Engineer: The site on alpha-ribazole phosphatase CobZ mixes greasy and aromatic side chains with charges of both signs. How does a 63-residue minibinder cover such a surface without stranding charged groups away from water?

The target sequence: MVQRLAERGISLEEMVSTALSMYVPDPSMGTEEEVSERVRQELLRALEDPNVAALLLAALKLEEAGGRGAIPRVPADRYRSDPVELVADELLGLQIAQYIGGSRALFEFYRWDREKPGLIASLPPFLDDALGGLLAGVMVKVCS

The starting binder: SPEKLFFARIIYNLMKAQLEKEVREAEEYGSTPGSAAYRERMRALLAHSKKDVEREIRKEAAQ

Backbone model:
């Protein structure tokens, strides 16, 4: 999975940097450098989980389909303009977050969806929500 | 859109239920400054989510 994301211009380092931008400082968690290393380790662990990998693969394939107008009743130009009738991306991202971080990940995913930090701001609809869900879930797990 | 309203309601209702559970647990088992600060951030996020639902309801009513 790391390699597939890197092929799309989504590096592990950029994901860690983006996740740290949402970190709420807590002295009990150690230094920011120590938190950064835990984020990296949890992110690598999450990306090797076959359920996370499968959900991320689904998002990658749906992104490709959306971009070529293959989603029924959502033409490619409609897809690019963030169609209000499409919420499957948000549902997918929510479930990725909950699988990784549990019920507290609901709040973190909502926060990520509002803020769209770092690399998230430049991603198309399915990748935006899927990566937001991944990183929100990882941050909940690190800060638990 | 009806779809955006559907999602806004789901996330609001799930977040509300989780916060209510966290509050009950704090009343039964106690609270720390860290756990209290976390619940306060949850309340702020829940208030924002409620506004999102209200906004989506108004958008549907205007159609």
């Amino acid at each position: 999975m790391v390699q597939r994301l890197a092929e799309r211009g989504i590096s592990l380092e950029e994901m860690v940097s983006t996740a740290l931008s949402m970190y709420v400082p807590d002295p009990s968690m150690g230094t920011e450098e120590e938190v950064s290393e835990r984020v990296r380790q949890e992110l690598l662990r999450a990306l090797e989980d076959p359920n996370v990998a499968a959900l991320l693969l689904a998002a990658l394939k749906l992104e490709e389909a959306g971009g070529r107008g293959a989603i029924p009743r959502v033409p490619a130009d409609r897809y690019r303009s963030d169609p209000v009738e499409l919420v499957a991306d948000e549902l997918l991202g929510l479930q990725i977050a909950q699988y990784i971080g549990g019920s507290r990940a609901l709040f973190e995913f909502y926060r990520w969806d509002r803020e769209k930090p770092g690399l998230i701001a430049s991603l198309p609809p399915f990748l935006d929500d899927a990566l937001g869900g991944l990183l929100a879930g990882v941050m909940v797990k690190v800060c638990s | 859109s009806p779809e955006k309203l559907f999602f806004a309601r789901i996330i609001y209702n799930l977040m509300k239920a989780q916060l209510e559970k966290e509050v009950r647990e704090a009343e039964e088992y106690g609270s720390t400054p860290g756990s209290a600060a976390y619940r306060e951030r949850m309340r702020a996020l829940l208030a924002h989510s409620k506004k999102d639902v209200e906004r989506e309801i108004r958008k549907e009513a205007a159609q």

Analyst: Each round compares an edited binder with the incumbent, the best design so far. The structures are modelled and every effect on binding is a prediction, not a measurement.

Engineer: Take phenylalanine in place of Leu19 in the binder's first helix, with alanine in place of Arg41 and isoleucine in place of Met42 in its second. Stronger binder, weaker binder or no change?

Analyst: Weaker, by prediction. Neither the start nor this variant has a reliable placement on the target, so contacts cannot explain the loss, and no single edit can be blamed.

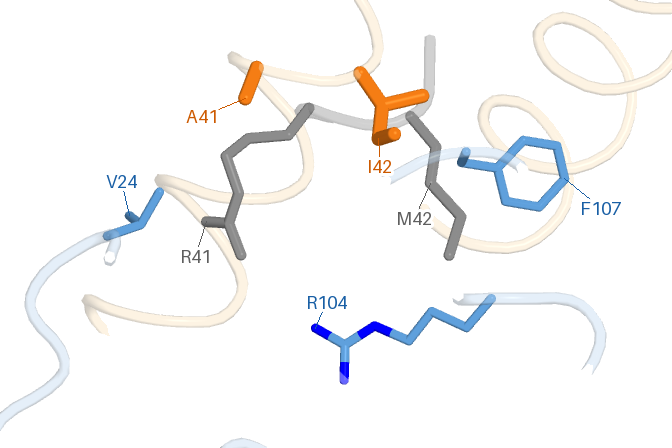
Isoleucine in place of Met42 and alanine in place of Arg41, with old side chains gray, new ones orange, and target Val24, Arg104 and Phe107 blue. Each close-up shows one of several predicted models, with close polar atoms joined by dashes; a bond that most other predictions lack is treated as absent in the text.

Engineer: What is expected from aspartate in place of Glu3, isoleucine in place of Leu14 and phenylalanine in place of Leu19, all in the first helix?

Analyst: Likely impaired binding, again with uncertain placement. Both losing variants carry the bulkier Phe19, which makes it a suspect, though neither isolates it.

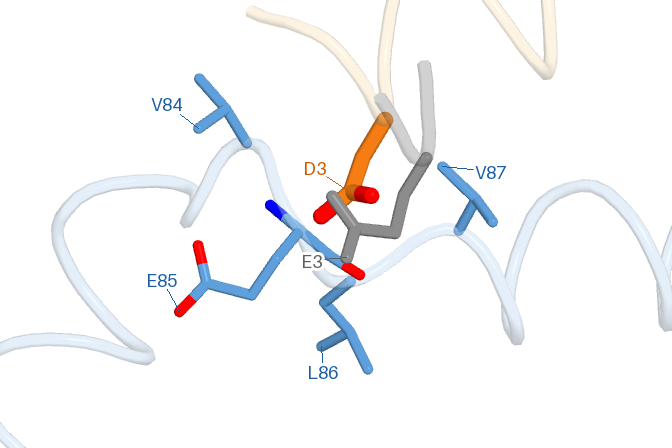
Aspartate in place of Glu3, with target Val84, Glu85, Leu86 and Val87.

Engineer: What follows from arginine in place of Lys4, isoleucine in place of Leu19 and, in the second helix, lysine in place of Arg58?

Analyst: Nothing, as predicted binding is about level. Each edit preserves charge or hydrophobic character, which may be why. The start remains the incumbent.

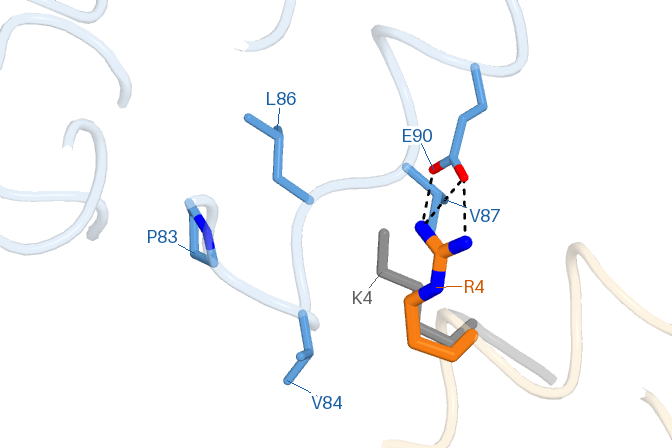
Arginine in place of Lys4, with target Val84, Leu86, Val87 and Glu90.

Engineer: True or false: aspartate in place of Glu22, in the first helix, costs some binding.

Analyst: False; binding is predicted to hold. The acid is one carbon shorter, but the model is too uncertain to assign it a partner.

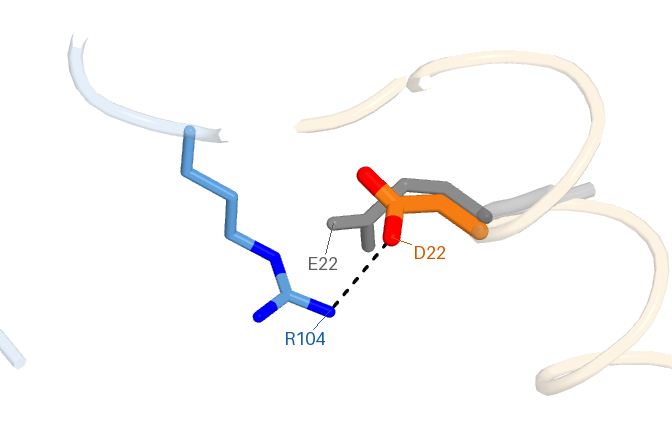
Aspartate in place of Glu22, with target Arg104.

Engineer: Would tryptophan in place of Leu45, in the second helix, bind better or worse?

Analyst: Worse than the incumbent, in the prediction. The large double ring may be hard to accommodate, though no dependable contacts show that.

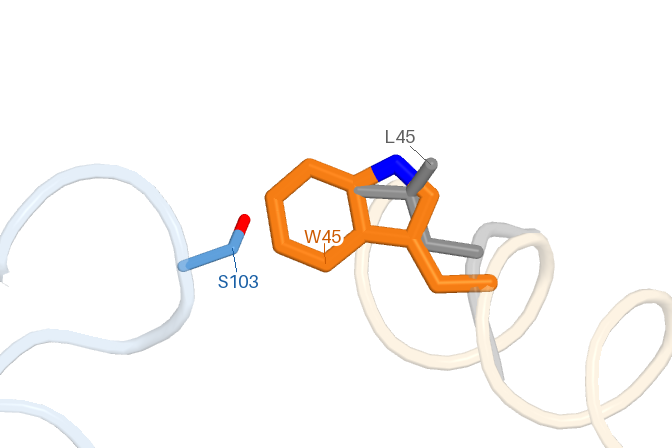
Tryptophan in place of Leu45, with target Ser103 and the old binder laid onto the new pose.

Engineer: Is the target held less tightly with aspartate in place of His48, also in the second helix?

Analyst: No, about equally tightly, as modelled. This variant does take a definite position: Asp48 lies against target Tyr110, with a backbone hydrogen bond to it, and forms a salt bridge with target Arg114. Those plausible contacts bring no advantage, so the edit is dropped.

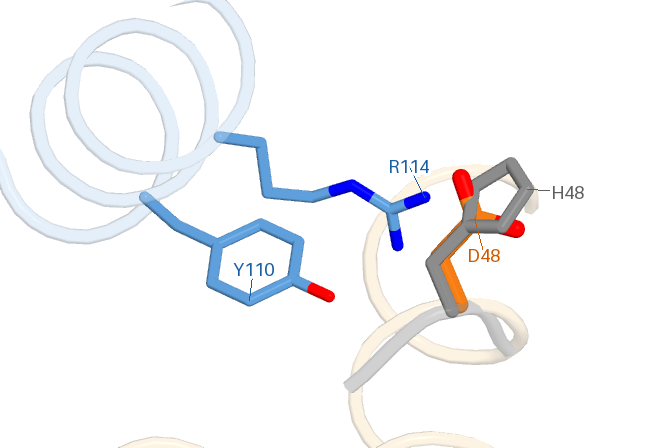
Aspartate in place of His48, with target Tyr110 and Arg114.

Engineer: Sort isoleucine in place of Leu14, on its own: stronger, weaker or unchanged?

Analyst: A weaker predicted binder. Isoleucine branches next to the backbone and generally suits helices less well than leucine. That could matter here, but there is no trustworthy interface to inspect.

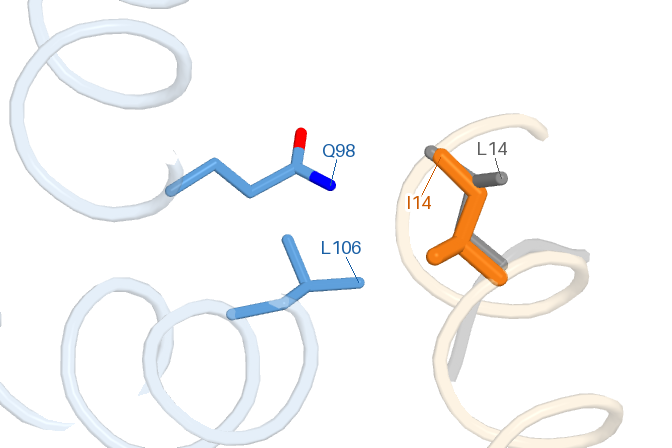
Isoleucine in place of Leu14, with target Gln98 and Leu106.

Engineer: What is the expected outcome of lysine in place of Gly34, in the second helix?

Analyst: Likely improved binding, and this becomes the incumbent. The binder now has a well-defined placement, and where glycine offers no side chain, Lys34 forms a salt bridge with Asp26 in a target loop. Replacing flexible glycine may also steady the helix.

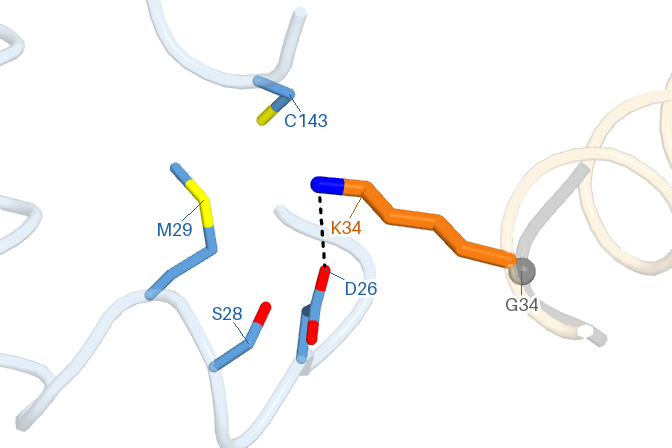
Lysine in place of Gly34, with target Asp26, Ser28, Met29 and Cys143.

Engineer: Give me a verdict on aspartate in place of Leu45.

Analyst: Decline, in predicted binding. Leu45 rests against target Phe107, Tyr110 and Arg111. Aspartate gains salt bridges to target Arg111 and Arg114 but loses Tyr110. Meanwhile, binder Arg41 comes near the like-charged target Arg111, and binder His48 leaves target Arg114. Charge pairing apparently cannot replace hydrophobic cover here.

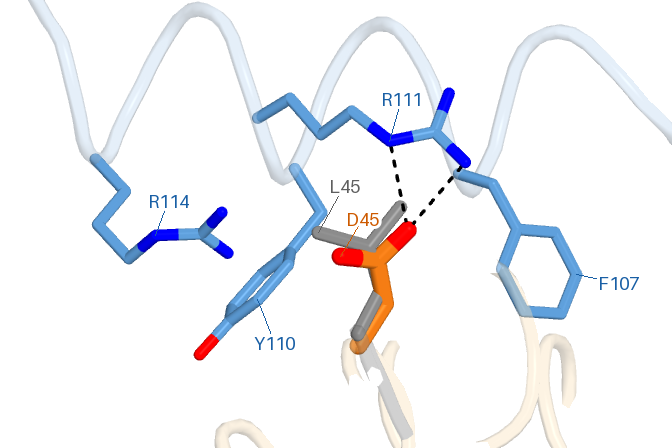
Aspartate in place of Leu45, with target Phe107, Tyr110, Arg111 and Arg114.

Engineer: True or false: tyrosine in place of Phe7, valine in place of Met42 and valine in place of Leu45 together cost binding.

Analyst: True, and the predicted loss is large, leaving no reliable placement. In the incumbent, first-helix Phe7 sits against target Val87, Glu90 and Leu91, while binder Met42 meets target Arg104 and Phe107. Tyrosine might bury a hydroxyl, and the valines might fall short of the target's aromatic rings, but these effects cannot be separated.

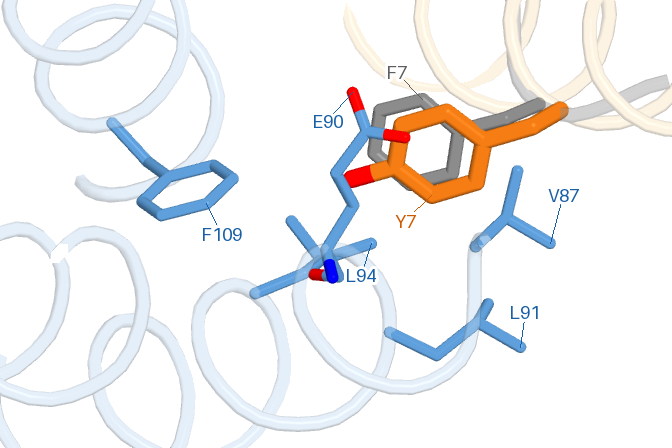
Tyrosine in place of Phe7, laid onto the earlier design's pose, with target Val87, Glu90, Leu91 and Leu94.

Engineer: Better or worse with lysine in place of Leu19?

Analyst: Far worse, by prediction, and the placement becomes uncertain. Leu19 only grazes target Phe107, so direct contact hardly explains it. Perhaps a charge here disturbs the packing between the binder's own helices.

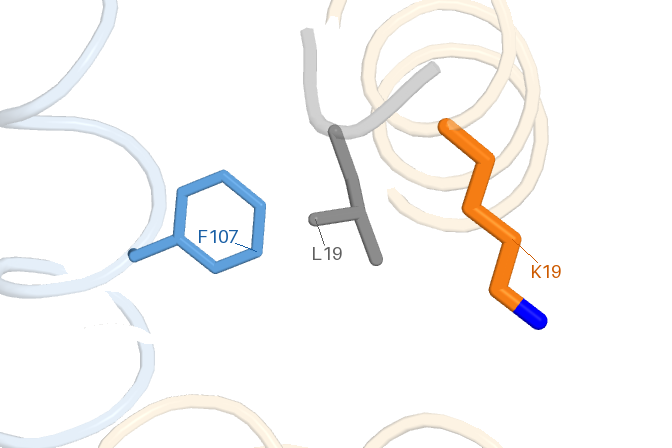
Lysine in place of Leu19, laid onto the earlier design's pose, with target Phe107.

Engineer: Is the target bound less tightly with proline in place of Glu3?

Analyst: No, far more tightly in the prediction, so Pro3 joins Lys34 in the incumbent. Old and new side chains both touch target Glu85 and Val87. Elsewhere, binder Gln18 gains a hydrogen bond to target Ser103, while binder Ile11 loses target Tyr110. Proline often suits the start of a helix, and it removes a negative charge beside target Glu85; either could help.

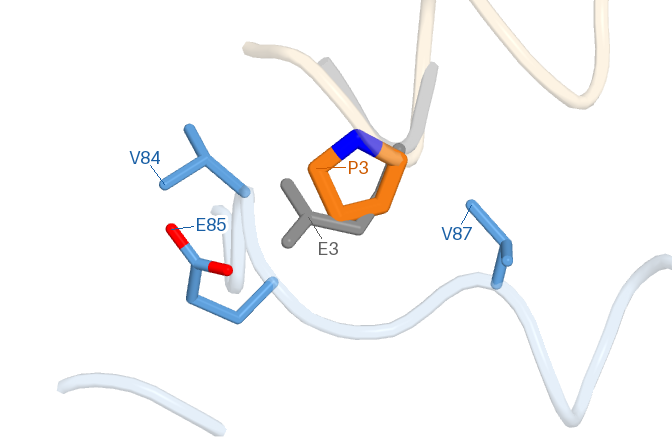
Proline in place of Glu3, with target Val84, Glu85 and Val87.

Engineer: Stronger, weaker or unchanged with arginine in place of Lys4, this time alone?

Analyst: No predicted change, so the incumbent stays. Lys4 already pairs with target Glu90 and hydrogen-bonds to the backbone of target Leu86. Arginine keeps the Glu90 bridge, adds one to target Asp82 and bonds instead to the backbone of target Pro83 and Val84. Binder Ile11 regains target Tyr110, but binder Gln18 loses its hydrogen bond. The exchanges seem to cancel.

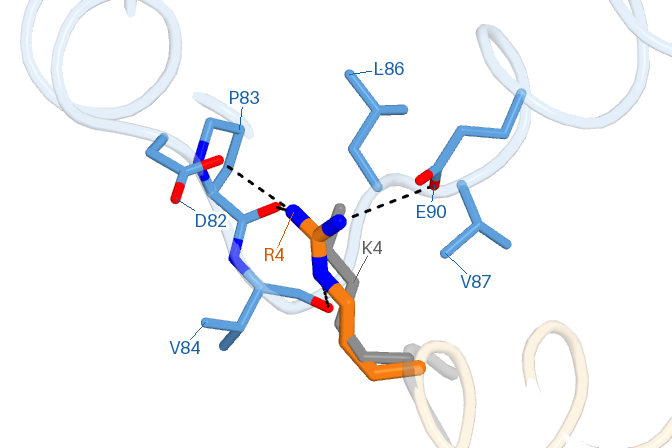
Arginine in place of Lys4, with target Asp82, Pro83, Val84 and Glu90.

Engineer: What should I expect from proline in place of Glu22, methionine in place of Tyr38 and asparagine in place of Ser49?

Analyst: Likely severely impaired binding, with no settled placement. In the incumbent, Glu22 forms a salt bridge with target Arg104, while second-helix Tyr38 leans on that arginine and Ser49 meets target Tyr110. Proline removes the acid and, this far into a helix, may break it, although the other edits could share the blame.

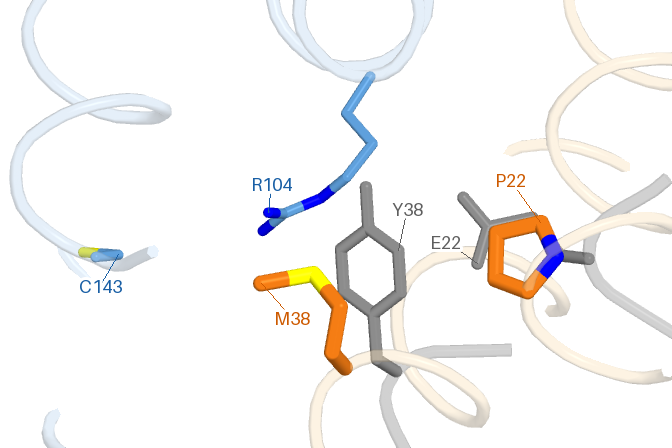
Methionine in place of Tyr38 and proline in place of Glu22, with target Arg104 and Cys143.

Engineer: What is the consequence of isoleucine in place of Lys34?

Analyst: None, as computed. The salt bridge to target Asp26 gives way to a glancing contact, binder Ile11 trades target Leu94 for Tyr110, and binder Gln18 loses its hydrogen bond. Lysine stays, but its earlier benefit may owe more to replacing glycine than to charge.

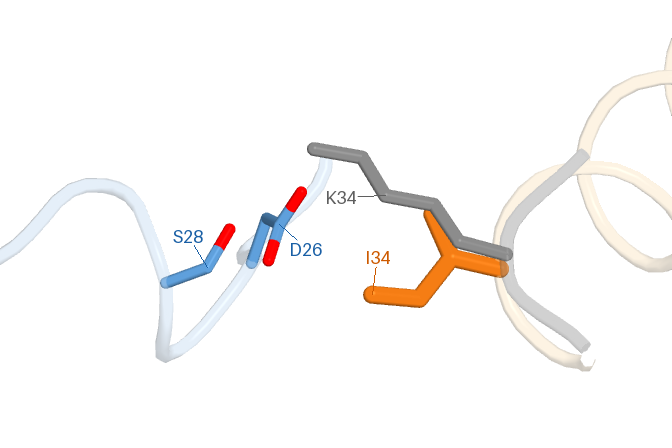
Isoleucine in place of Lys34, with target Asp26 and Ser28.

Engineer: True or false: tryptophan in place of Ser49 costs binding.

Analyst: True, with a large predicted loss. Ser49 fits against target Tyr110 and makes a backbone hydrogen bond to it, whereas the variant cannot be placed reliably. Such a close approach probably leaves no room for tryptophan.

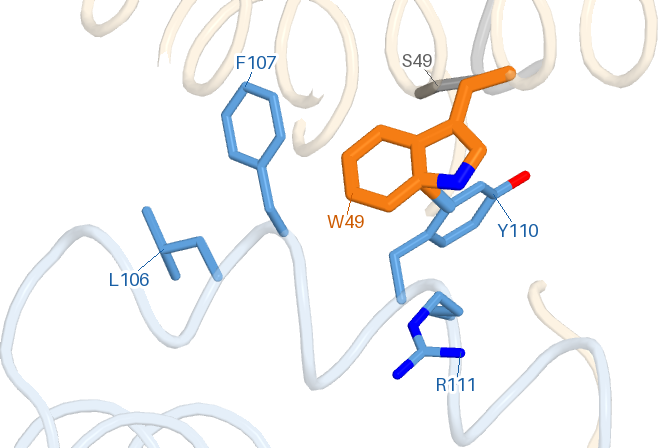
Tryptophan in place of Ser49, with target Leu106, Phe107, Tyr110 and Arg111.

Engineer: Would arginine in place of Lys4, arginine in place of Tyr38 and isoleucine in place of Leu45 bind better or worse?

Analyst: Better, by prediction, and all three enter the incumbent. Arg4 keeps lysine's partners and adds a hydrogen bond to the backbone of target Val84. Arg38 still lies against target Arg104, despite their like charges, and Ile45 keeps leucine's partners.

Binder Phe6, Phe7 and Ile11 gain contact with target Leu91, Leu94 and Tyr110, respectively. Against that, binder Gln18 loses its hydrogen bond, and binder Arg41 and His48 leave target Val24 and Arg114. Broader hydrophobic contact may explain the gain. Arg4 alone is neutral, which suggests a role for at least one companion edit, but neither is isolated.

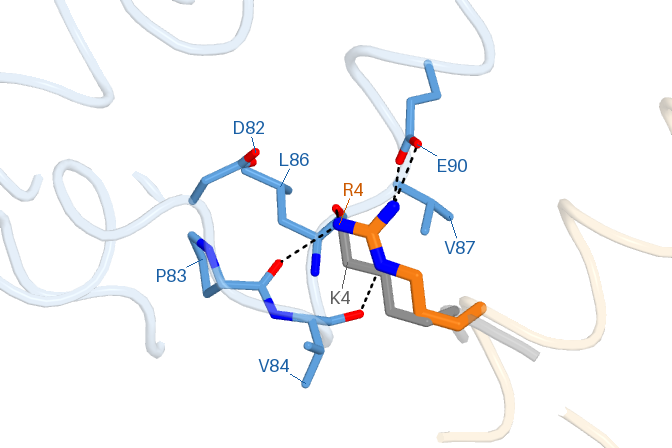
Arginine in place of Lys4, with target Val84, Leu86, Val87 and Glu90.

Engineer: Is the target held less tightly with leucine in place of Ile11, in the first helix?

Analyst: No, about equally tightly, as modelled. Both side chains touch target Leu94 and Tyr110, so either shape seems to serve. Ile11 stays.

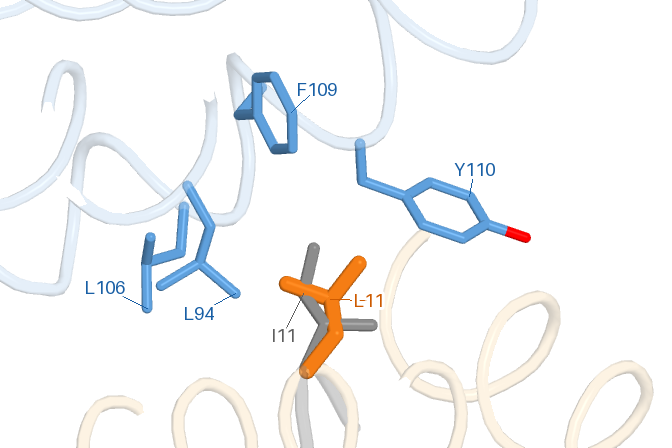
Leucine in place of Ile11, with target Leu94, Leu106, Phe109 and Tyr110.

Engineer: Which design is best overall?

Analyst: The one carrying Pro3, Arg4, Lys34, Arg38 and Ile45. Its interface is confidently modelled, and it is predicted to bind far better than the start.

Its sequence: SPPRLFFARIIYNLMKAQLEKEVREAEEYGSTPKSAARRERMRAILAHSKKDVEREIRKEAAQ

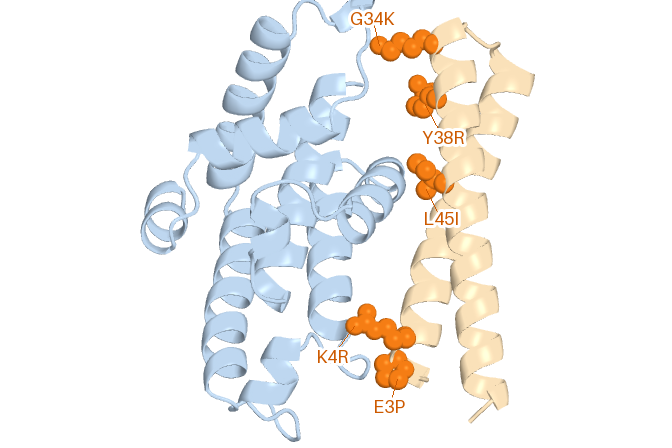
The whole final complex, with the target pale blue, the binder pale orange and side chains that differ from the start as orange spheres.

Engineer: So what does this target want from a binder?

Analyst: The predictions favor a hydrophobic center with polar edges. Binder Phe6, Phe7 and Ile11 cover the target helix from Val87 to Leu94, while binder Leu14, Met15, Met42 and Ile45 together cover target Leu106, Phe107 and Tyr110. Around them, a basic residue at binder position 4 pairs with target Glu90, and binder Glu22 pairs with target Arg104.

In the binder, they also favor proline at 3, lysine or isoleucine over glycine at 34, leucine or isoleucine at 11 and 45, and a small residue at 49. They argue against isoleucine at 14, lysine at 19, aspartate at 45 and tryptophan at 45 or 49. Proline at 22 also looks risky, though that evidence comes only from combined edits.